# Side-chain requirements of a minibinder against a Xanthomonadales DUF4375 protein

Target, a DUF4375 domain-containing protein from Xanthomonadales: MSESFYINLEQNLDEIDIMPAGKAMAKMMDRLDEITDEIGVTRLADFIANDGEDMSELVEQEGWDLGGFAATAGGAHWFDASDGLDTVRALAGYIESDPDSIKRAKALLEELKEFEKVLEIAQTNNVRFRLEADY

Starting binder, 86 residues: SKKELEEVKEKFRKLKELLKKYAKQLTVREFIEDLKEVIKAGSLEEIKRRVEELKEKYGKRNPNVNDYIELLLVLVNQGIEEEKKQ

In silico complex, binder last:
């Protein structure tokens, strides 16, 4: 089974022809999590939008009548591109400074660079992003 | 009073169980552990105070977690209002 990270934008941007995928990032996620924790930036997984329908389904199944809260709280979350850039750039810098510290360093740097390009375009256009994990 | 407290705690437990599937997110994993301690509180007012502390701790770090916290605040406030009617 091959896992990958995918990056999604809140709205389509013409400057981006093909969205990148992060197969090496997914395979090395545990090590990347250690690195982000060590250097004090947000984990890649923390940019995944949780399924808002899960919460709404629980409220409905249990019969909790919360009025409009469940309808608004179940919306998909988007993250500021600047926060994603902080993580991607920090990871890339760490790996560039010590490529022997992690397996697949060359592939990881290529993927992080492609994610950085997407996030820079998103930031310039005030467009938010999120990550998705594919199982 | 005790009835309202236990009803709110059970709702909190149900949300906690839902959240386990997102435990790869560090903030969600930490939030789950803190929520276990919130559920041990002896009064609805103490539960509310502890949930407000969680909002300060996690609310800006993870928007998903902030939404869960807002739901918890709604639930505990309803419990407090029902307790006042007793």
């Amino acid at each position: 089974m091959s896992e990958s990270f995918y990056i999604n934008l809140e709205q389509n941007l013409d400057e981006i022809d093909i969205m990148p995928a992060g197969k090496a990032m997914a395979k090395m996620m545990d090590r990347l999590d250690e690195i982000t924790d060590e250097i004090g930036v947000t984990r890649l997984a923390d940019f995944i939008a949780n399924d808002g329908e899960d919460m709404s389904e629980l409220v409905e199944q249990e019969g909790w009548d919360l009025g409009g809260f469940a309808a608004t709280a179940g919306g998909a979350h988007w993250f500021d591109a600047s926060d994603g850039l902080d993580t991607v750039r920090a990871l890339a810098g760490y790996i560039e400074s010590d490529p022997d510290s992690i397996k697949r360093a060359k592939a990881l740097l290529e993927e992080l660079k492609e994610f950085e390009k997407v996030l820079e375009i998103a930031q310039t256009n005030n467009v938010r992003f999120r990550l998705e994990a594919d199982y | 009073s005790k009835k309202e407290l236990e009803e709110v705690k059970e709702k909190f437990r149900k949300l906690k169980e839902l959240l386990k599937k997102y435990a790869k997110q560090l903030t969600v994993r930490e939030f789950i552990e803190d929520l276990k301690e919130v559920i041990k509180a002896g009064s609805l007012e103490e539960i509310k105070r502890r949930v407000e502390e969680l909002k300060e701790k996690y609310g800006k770090r993870n928007p998903n977690v902030n939404d869960y916290i807002e739901l918890l605040l709604v639930l505990v406030n309803q419990g407090i209002e029902e307790e006042k009617k007793q």

The site combines a hydrophobic patch, formed by target Met55, Leu58, Trp64, Leu66 and Phe69, with a polar border that includes target Asn50, Asp54 and His77. The starting binder covers it mainly with helices 1 and 4. Every structure and every conclusion about binding here comes from computation rather than measurement. Each round mutates the working design, the best binder so far, and is compared with it.

## The polar border and helix 4

In round 1, Lys21→His, Tyr22→Met, Leu26→Asp and Asp67→Val leave predicted binding about the same. Binder positions 21 and 22 lose their bonds to target Asp54, and Val67 trades a hydrogen bond to target His77 for packing against target Met55. The binder shifts and forms hydrogen bonds to target Glu132 and Asp134, which may offset the losses. The working design is unchanged.

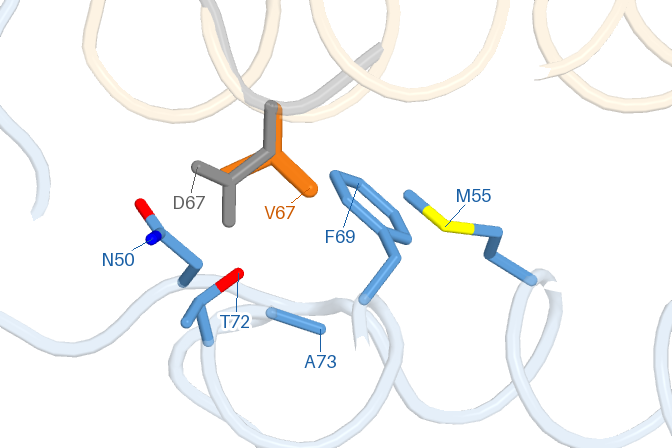
Asp67→Val near target Asn50, Met55 and Phe69, with the old binder laid onto the new pose; the old side chain is gray, the new one orange and target residues blue. These views use one predicted model apiece and draw its polar contacts as dashes; the discussion ignores those that don't recur across predictions.

The round 2 binder, with Tyr22→Gln and Glu70→Asp, is predicted to be far stronger. In helix 1, Gln22 only grazes target Asn50 and gives up the tyrosine's hydrogen bonds, while the shorter Asp70 still rests against target Phe69. Binder Thr27 gains a hydrogen bond to target Asp46, and binder Leu15 reaches target Trp64, although other polar contacts disappear. These exchanges do not readily explain so large a gain. Both mutations are carried forward.

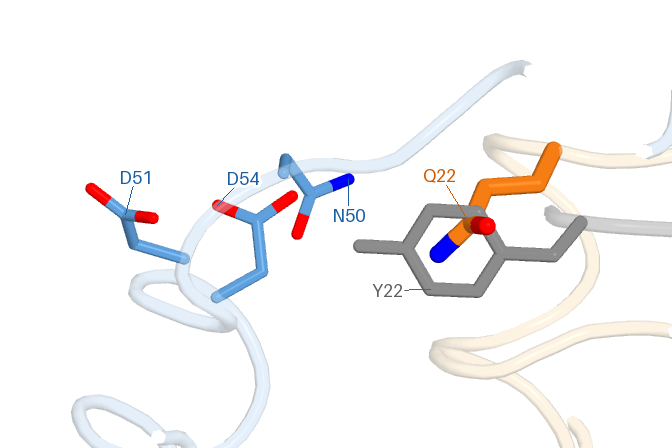
Tyr22→Gln beside target Asn50, Asp51 and Asp54.

With Asp67→His and Val74→Asp in round 3, predicted binding deteriorates sharply, and no reliable complex emerges. In helix 4, Asp67 had hydrogen-bonded to target His77, and Val74 had lain against target Leu66 and Phe69. Burying a carboxylate against such nonpolar groups is probably costly, though the histidine may also contribute. Neither mutation is kept.

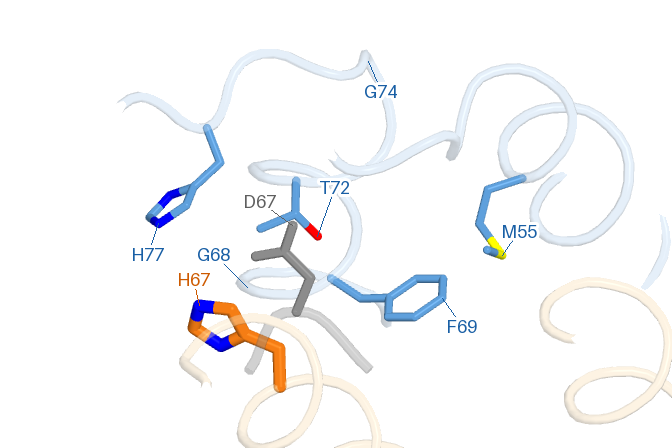
Asp67→His near target Met55, Phe69 and His77.

## Helix 2 and the hydrophobic patch

In round 4, Thr27→Asp and Glu30→Phe push predicted binding far downward, and the pair is discarded. In helix 2, Thr27 had hydrogen-bonded to target Arg43 and Asp46, and Glu30 had formed a salt bridge with the same arginine. Neither replacement holds a contact. Phenylalanine cannot form that bridge, and an aspartate may be repelled by target Asp46.

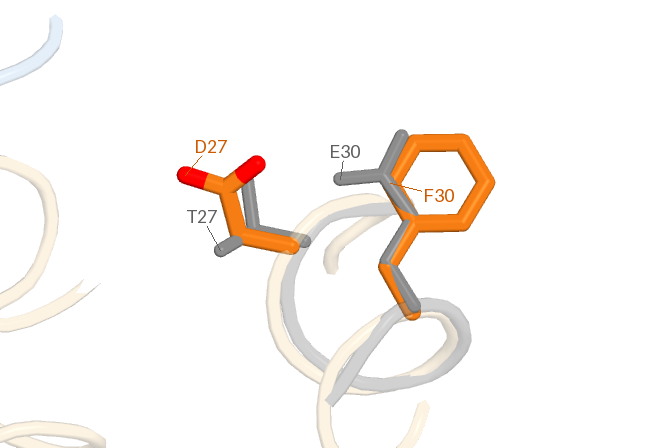
Thr27→Asp and Glu30→Phe, with the old binder laid onto the new pose and no target residue close enough to draw.

Round 5 introduces Leu18→Lys and Pro63→His, which make the modelled binder bind much worse. Leu18 had packed against target Asp54 and Leu58, and Pro63, at the start of helix 4, against target His77 and Phe79. The variant cannot be placed with confidence, perhaps because compact nonpolar groups suit these positions better than polar ones. It is set aside.

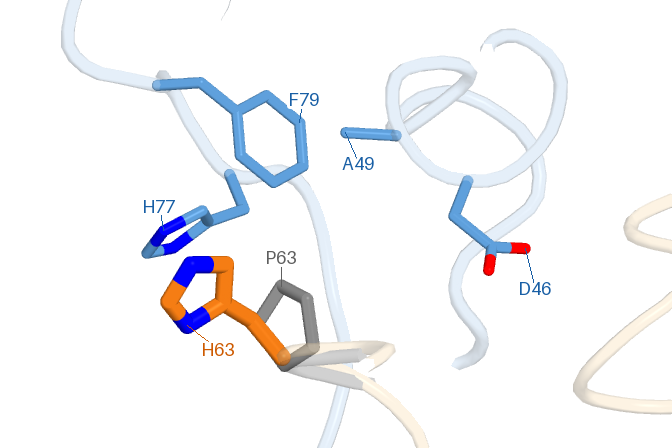
Pro63→His near target Asp46, His77 and Phe79.

Carrying Leu18→Met and Leu75→Ala, the round 6 binder is a far weaker candidate by prediction and is dropped. Its position on the target is uncertain. Both mutations remain nonpolar, but alanine is probably too short to reach target Trp64 as Leu75 does, and the flexible methionine may fit target Leu58 less snugly.

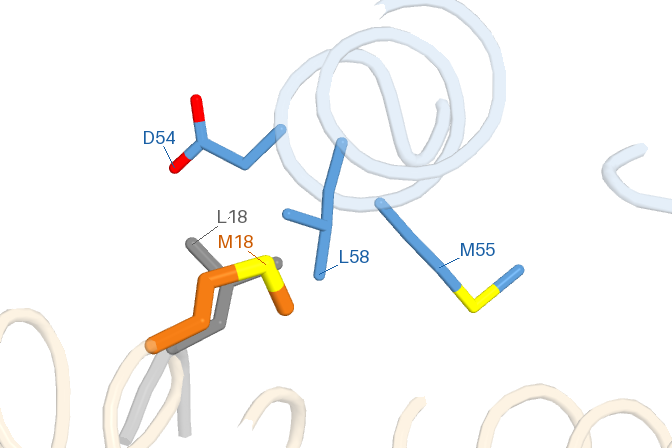
Leu18→Met near target Asp54, Met55 and Leu58, with the variant laid onto the earlier pose.

For Glu30→Leu, Asp67→Glu, Tyr68→Phe and Leu75→Tyr in round 7, computed binding falls steeply, with no dependable placement. Leu30 cannot supply a salt bridge to target Arg43. The other mutations alter side chains that had met target His77, Met55 and Trp64, respectively. Their effects cannot be separated, and none is retained.

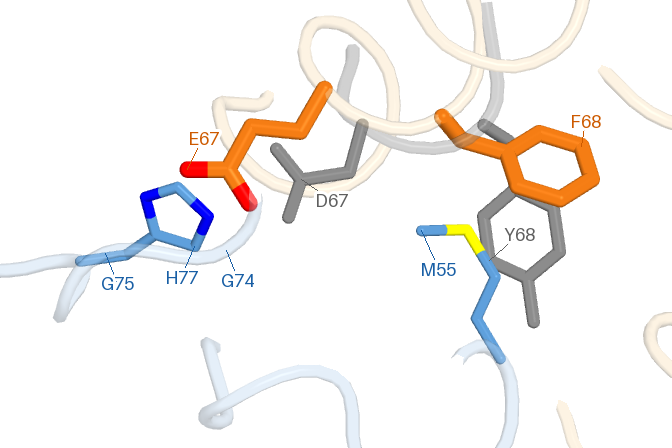
Asp67→Glu and Tyr68→Phe near target Met55 and His77, with the variant laid onto the earlier pose.

In round 8, Leu26→Met and Glu52→Lys move predicted binding upward. Met26 keeps the leucine's contact with target Arg43 and extends to target Asp30, while binder Gln22 gains a hydrogen bond to target Asp54. Binder position 52, in helix 3, makes no lasting contact before or after, although its charge reversal could suit this acidic target from a distance. The pair joins the working design.

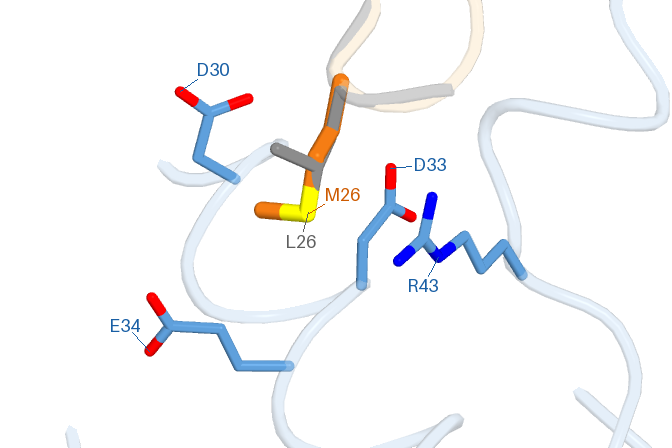
Leu26→Met among target Asp30, Asp33, Glu34 and Arg43.

Round 9 tests Lys24→Ile and Arg29→Tyr, after which the binder is expected to bind much worse. In the loop after helix 1, Ile24 touches target Tyr135 as the lysine did. Tyr29, however, loses the arginine's salt bridge to target Asp30 and finds no substitute, making it the likelier cause. The working design stands.

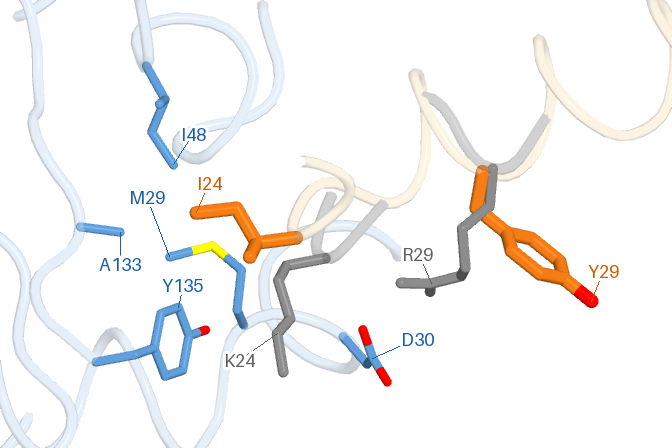
Lys24→Ile and Arg29→Tyr near target Met29, Asp30 and Tyr135.

The round 10 variant, Leu18→Ile with Leu71→Phe, is modelled as far weaker and is not adopted. Ile18 keeps target Leu58 but loses target Asp54. Phe71 retains the leucine's contacts with target Met55 and Leu66 and adds target Leu58, Val59, Trp64 and Phe69. Meanwhile, binder Leu15 leaves target Trp64, and binder Asn64 loses a hydrogen bond to target Asn50. The ring may wedge the surfaces apart, so wider contact need not mean better fit.

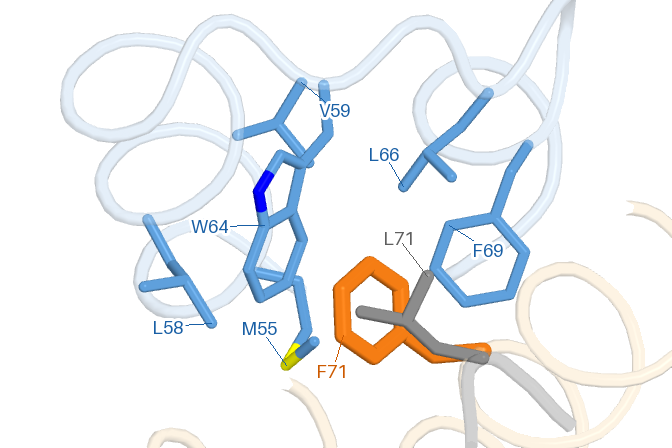
Leu71→Phe among target Met55, Leu58, Val59, Trp64, Leu66 and Phe69.

Under Leu18→Met, Thr27→His, Arg61→Asn and Leu75→Gly in round 11, predicted binding declines greatly, and the variant is rejected. No trustworthy complex is obtained. Asn61 removes a positive charge close to target Arg43, which might be expected to help. However, His27 replaces the hydroxyl that bonded to target Arg43 and Asp46, and Gly75 offers target Trp64 no side chain and may loosen helix 4.

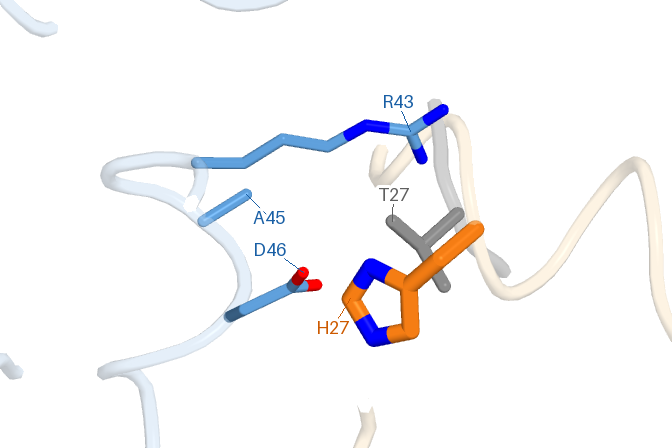
Thr27→His near target Arg43, Ala45 and Asp46.

## The loop after helix 1 and the Asn50 region

In round 12, Gln22→Tyr, Lys24→Tyr, Tyr58→Phe and Leu75→Phe raise predicted binding. The restored Tyr22 keeps a hydrogen bond to target Asp54, adds one to the backbone of target Asp51 and packs against target Asn50. Tyr24 spreads across target Met29, Ala133 and Tyr135, where lysine met only Tyr135. Phe75 stays against target Trp64, and binder position 58 remains out of contact.

Binder Lys21 also regains its salt bridge to target Asp54, though binder Leu15 loses its packing. Broader aromatic contact plausibly helps, but no single mutation can be credited. All four are carried forward, and the return of Tyr22 suggests that the round 2 gain may have owed more to Asp70.

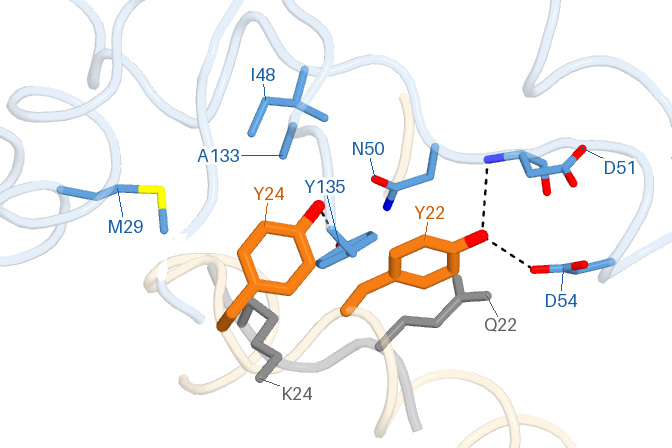
Lys24→Tyr and Gln22→Tyr near target Met29, Asn50, Asp54, Ala133 and Tyr135.

Round 13 brings Tyr22→Ile, Gln25→Lys, Arg61→Met and Leu71→Glu, which make predicted binding much worse and leave the complex poorly defined. Ile22 cannot reproduce the tyrosine's hydrogen bonds, and Lys25 replaces an amide that bonded to target Asn50. Arg61 had only brushed target Asp46. Glu71 would put a charge where leucine met target Met55, Leu66 and Phe69, probably a severe penalty. The set is discarded.

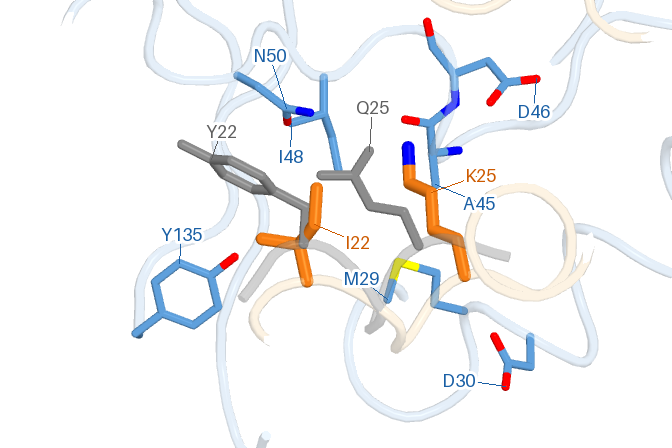
Tyr22→Ile and Gln25→Lys near target Asp46, Ile48 and Asn50, with the variant laid onto the earlier pose.

With Leu18→Met, Tyr24→Phe, Met26→Glu and Thr27→Ala, the round 14 binder is computed to be far weaker and is not kept. Met18 adds a contact with target Met55, but Phe24 exchanges target Met29 and Ala133 for Ile48. Glu26 only skims target Asp33 and Arg43, perhaps repelled by the surrounding acids, and Ala27 loses the threonine's hydrogen bonds. A loosened helix 2 is a plausible explanation.

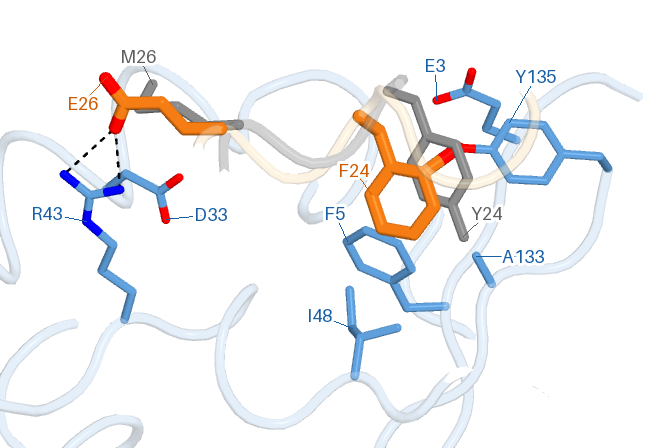
Tyr24→Phe and Met26→Glu near target Asp33, Arg43, Ile48 and Tyr135.

Given Glu30→Asp and Tyr68→Gln in round 15, predicted binding worsens greatly, and the model finds no convincing arrangement. The binder's Asp30 keeps its charge but may be too short to reach target Arg43. Gln68 lacks the ring that lay against target Met55 while holding a hydroxyl toward target Asn50. Both mutations are dropped.

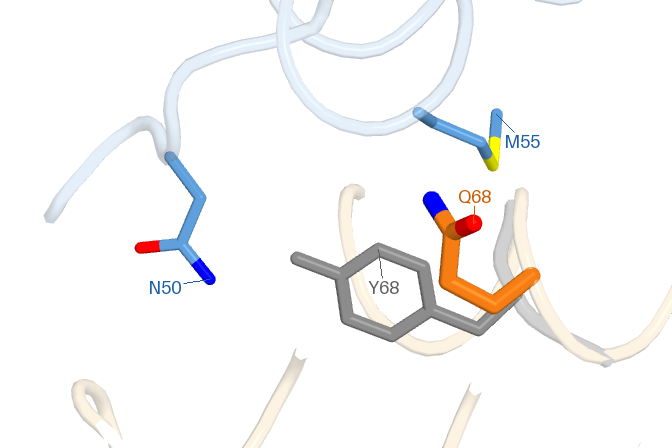
Tyr68→Gln near target Asn50 and Met55, with the variant laid onto the earlier pose.

In round 16, Tyr24→Ile and Arg29→Tyr drive predicted binding far down, so the working design stays. Ile24 retains only target Tyr135, and Tyr29 again forfeits the salt bridge to target Asp30. Binder Tyr22 and Gln25 also lose hydrogen bonds to target Asp51 and Asn50, respectively. As in round 9, the two mutations arrive together, so the salt bridge's importance remains an inference.

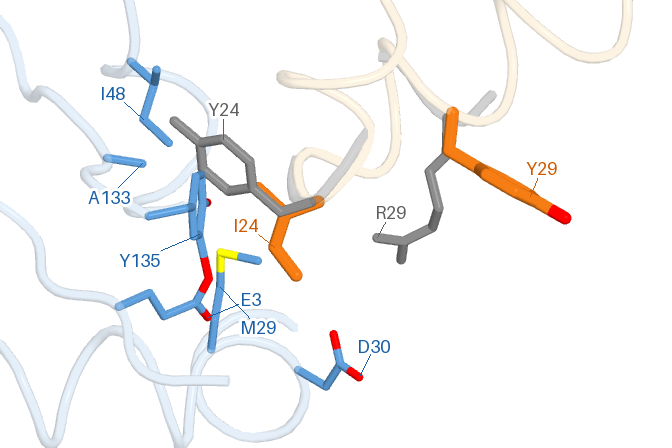
Tyr24→Ile and Arg29→Tyr near target Met29, Asp30, Ala133 and Tyr135.

## The interface as a whole

The best design overall is that of round 12: SKKELEEVKEKFRKLKELLKKYAYQMTVREFIEDLKEVIKAGSLEEIKRRVKELKEKFGKRNPNVNDYIDLLLVFVNQGIEEEKKQ

It differs from the start by Lys24→Tyr, Leu26→Met, Glu52→Lys, Tyr58→Phe, Glu70→Asp and Leu75→Phe. Its interface is modelled with confidence, and it is predicted to bind far better than the starting binder.

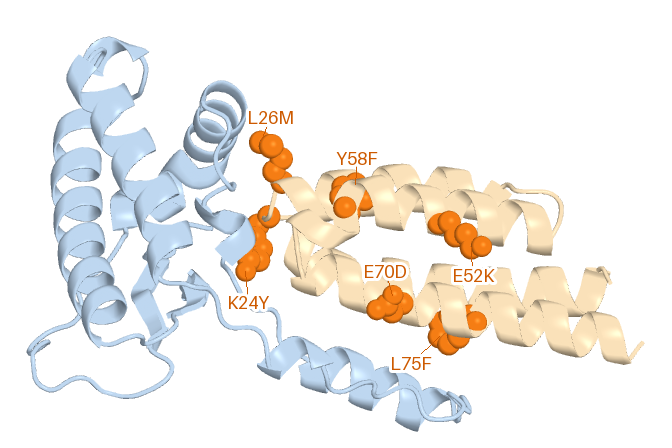
The final complex, with the target pale blue, the binder pale orange and side chains that differ from the start as orange spheres.

Because mutations always came in groups, preferences at single positions are inferred. Over the target's hydrophobic patch, the predictions favor binder Leu18, Leu71 and Val74, with a large nonpolar residue at 75 against target Trp64 and the short Asp70 beside target Phe69. At the polar border, they favor binder Tyr22 and Tyr68, which combine packing with hydrogen bonding, supported by Gln25 and Asn64 at target Asn50 and by Pro63 and Asp67 at target His77.

On the flank, the models prefer a broad ring at binder position 24 and a flexible, uncharged side chain at 26. They also favor Thr27's hydroxyl toward target Arg43 and Asp46, and salt bridges from binder Arg29 to target Asp30 and from binder Glu30 to target Arg43. They argue against charges in the hydrophobic patch, extra bulk at binder position 71, replacing Leu18, shrinking position 75 and removing the polar anchors of helix 2.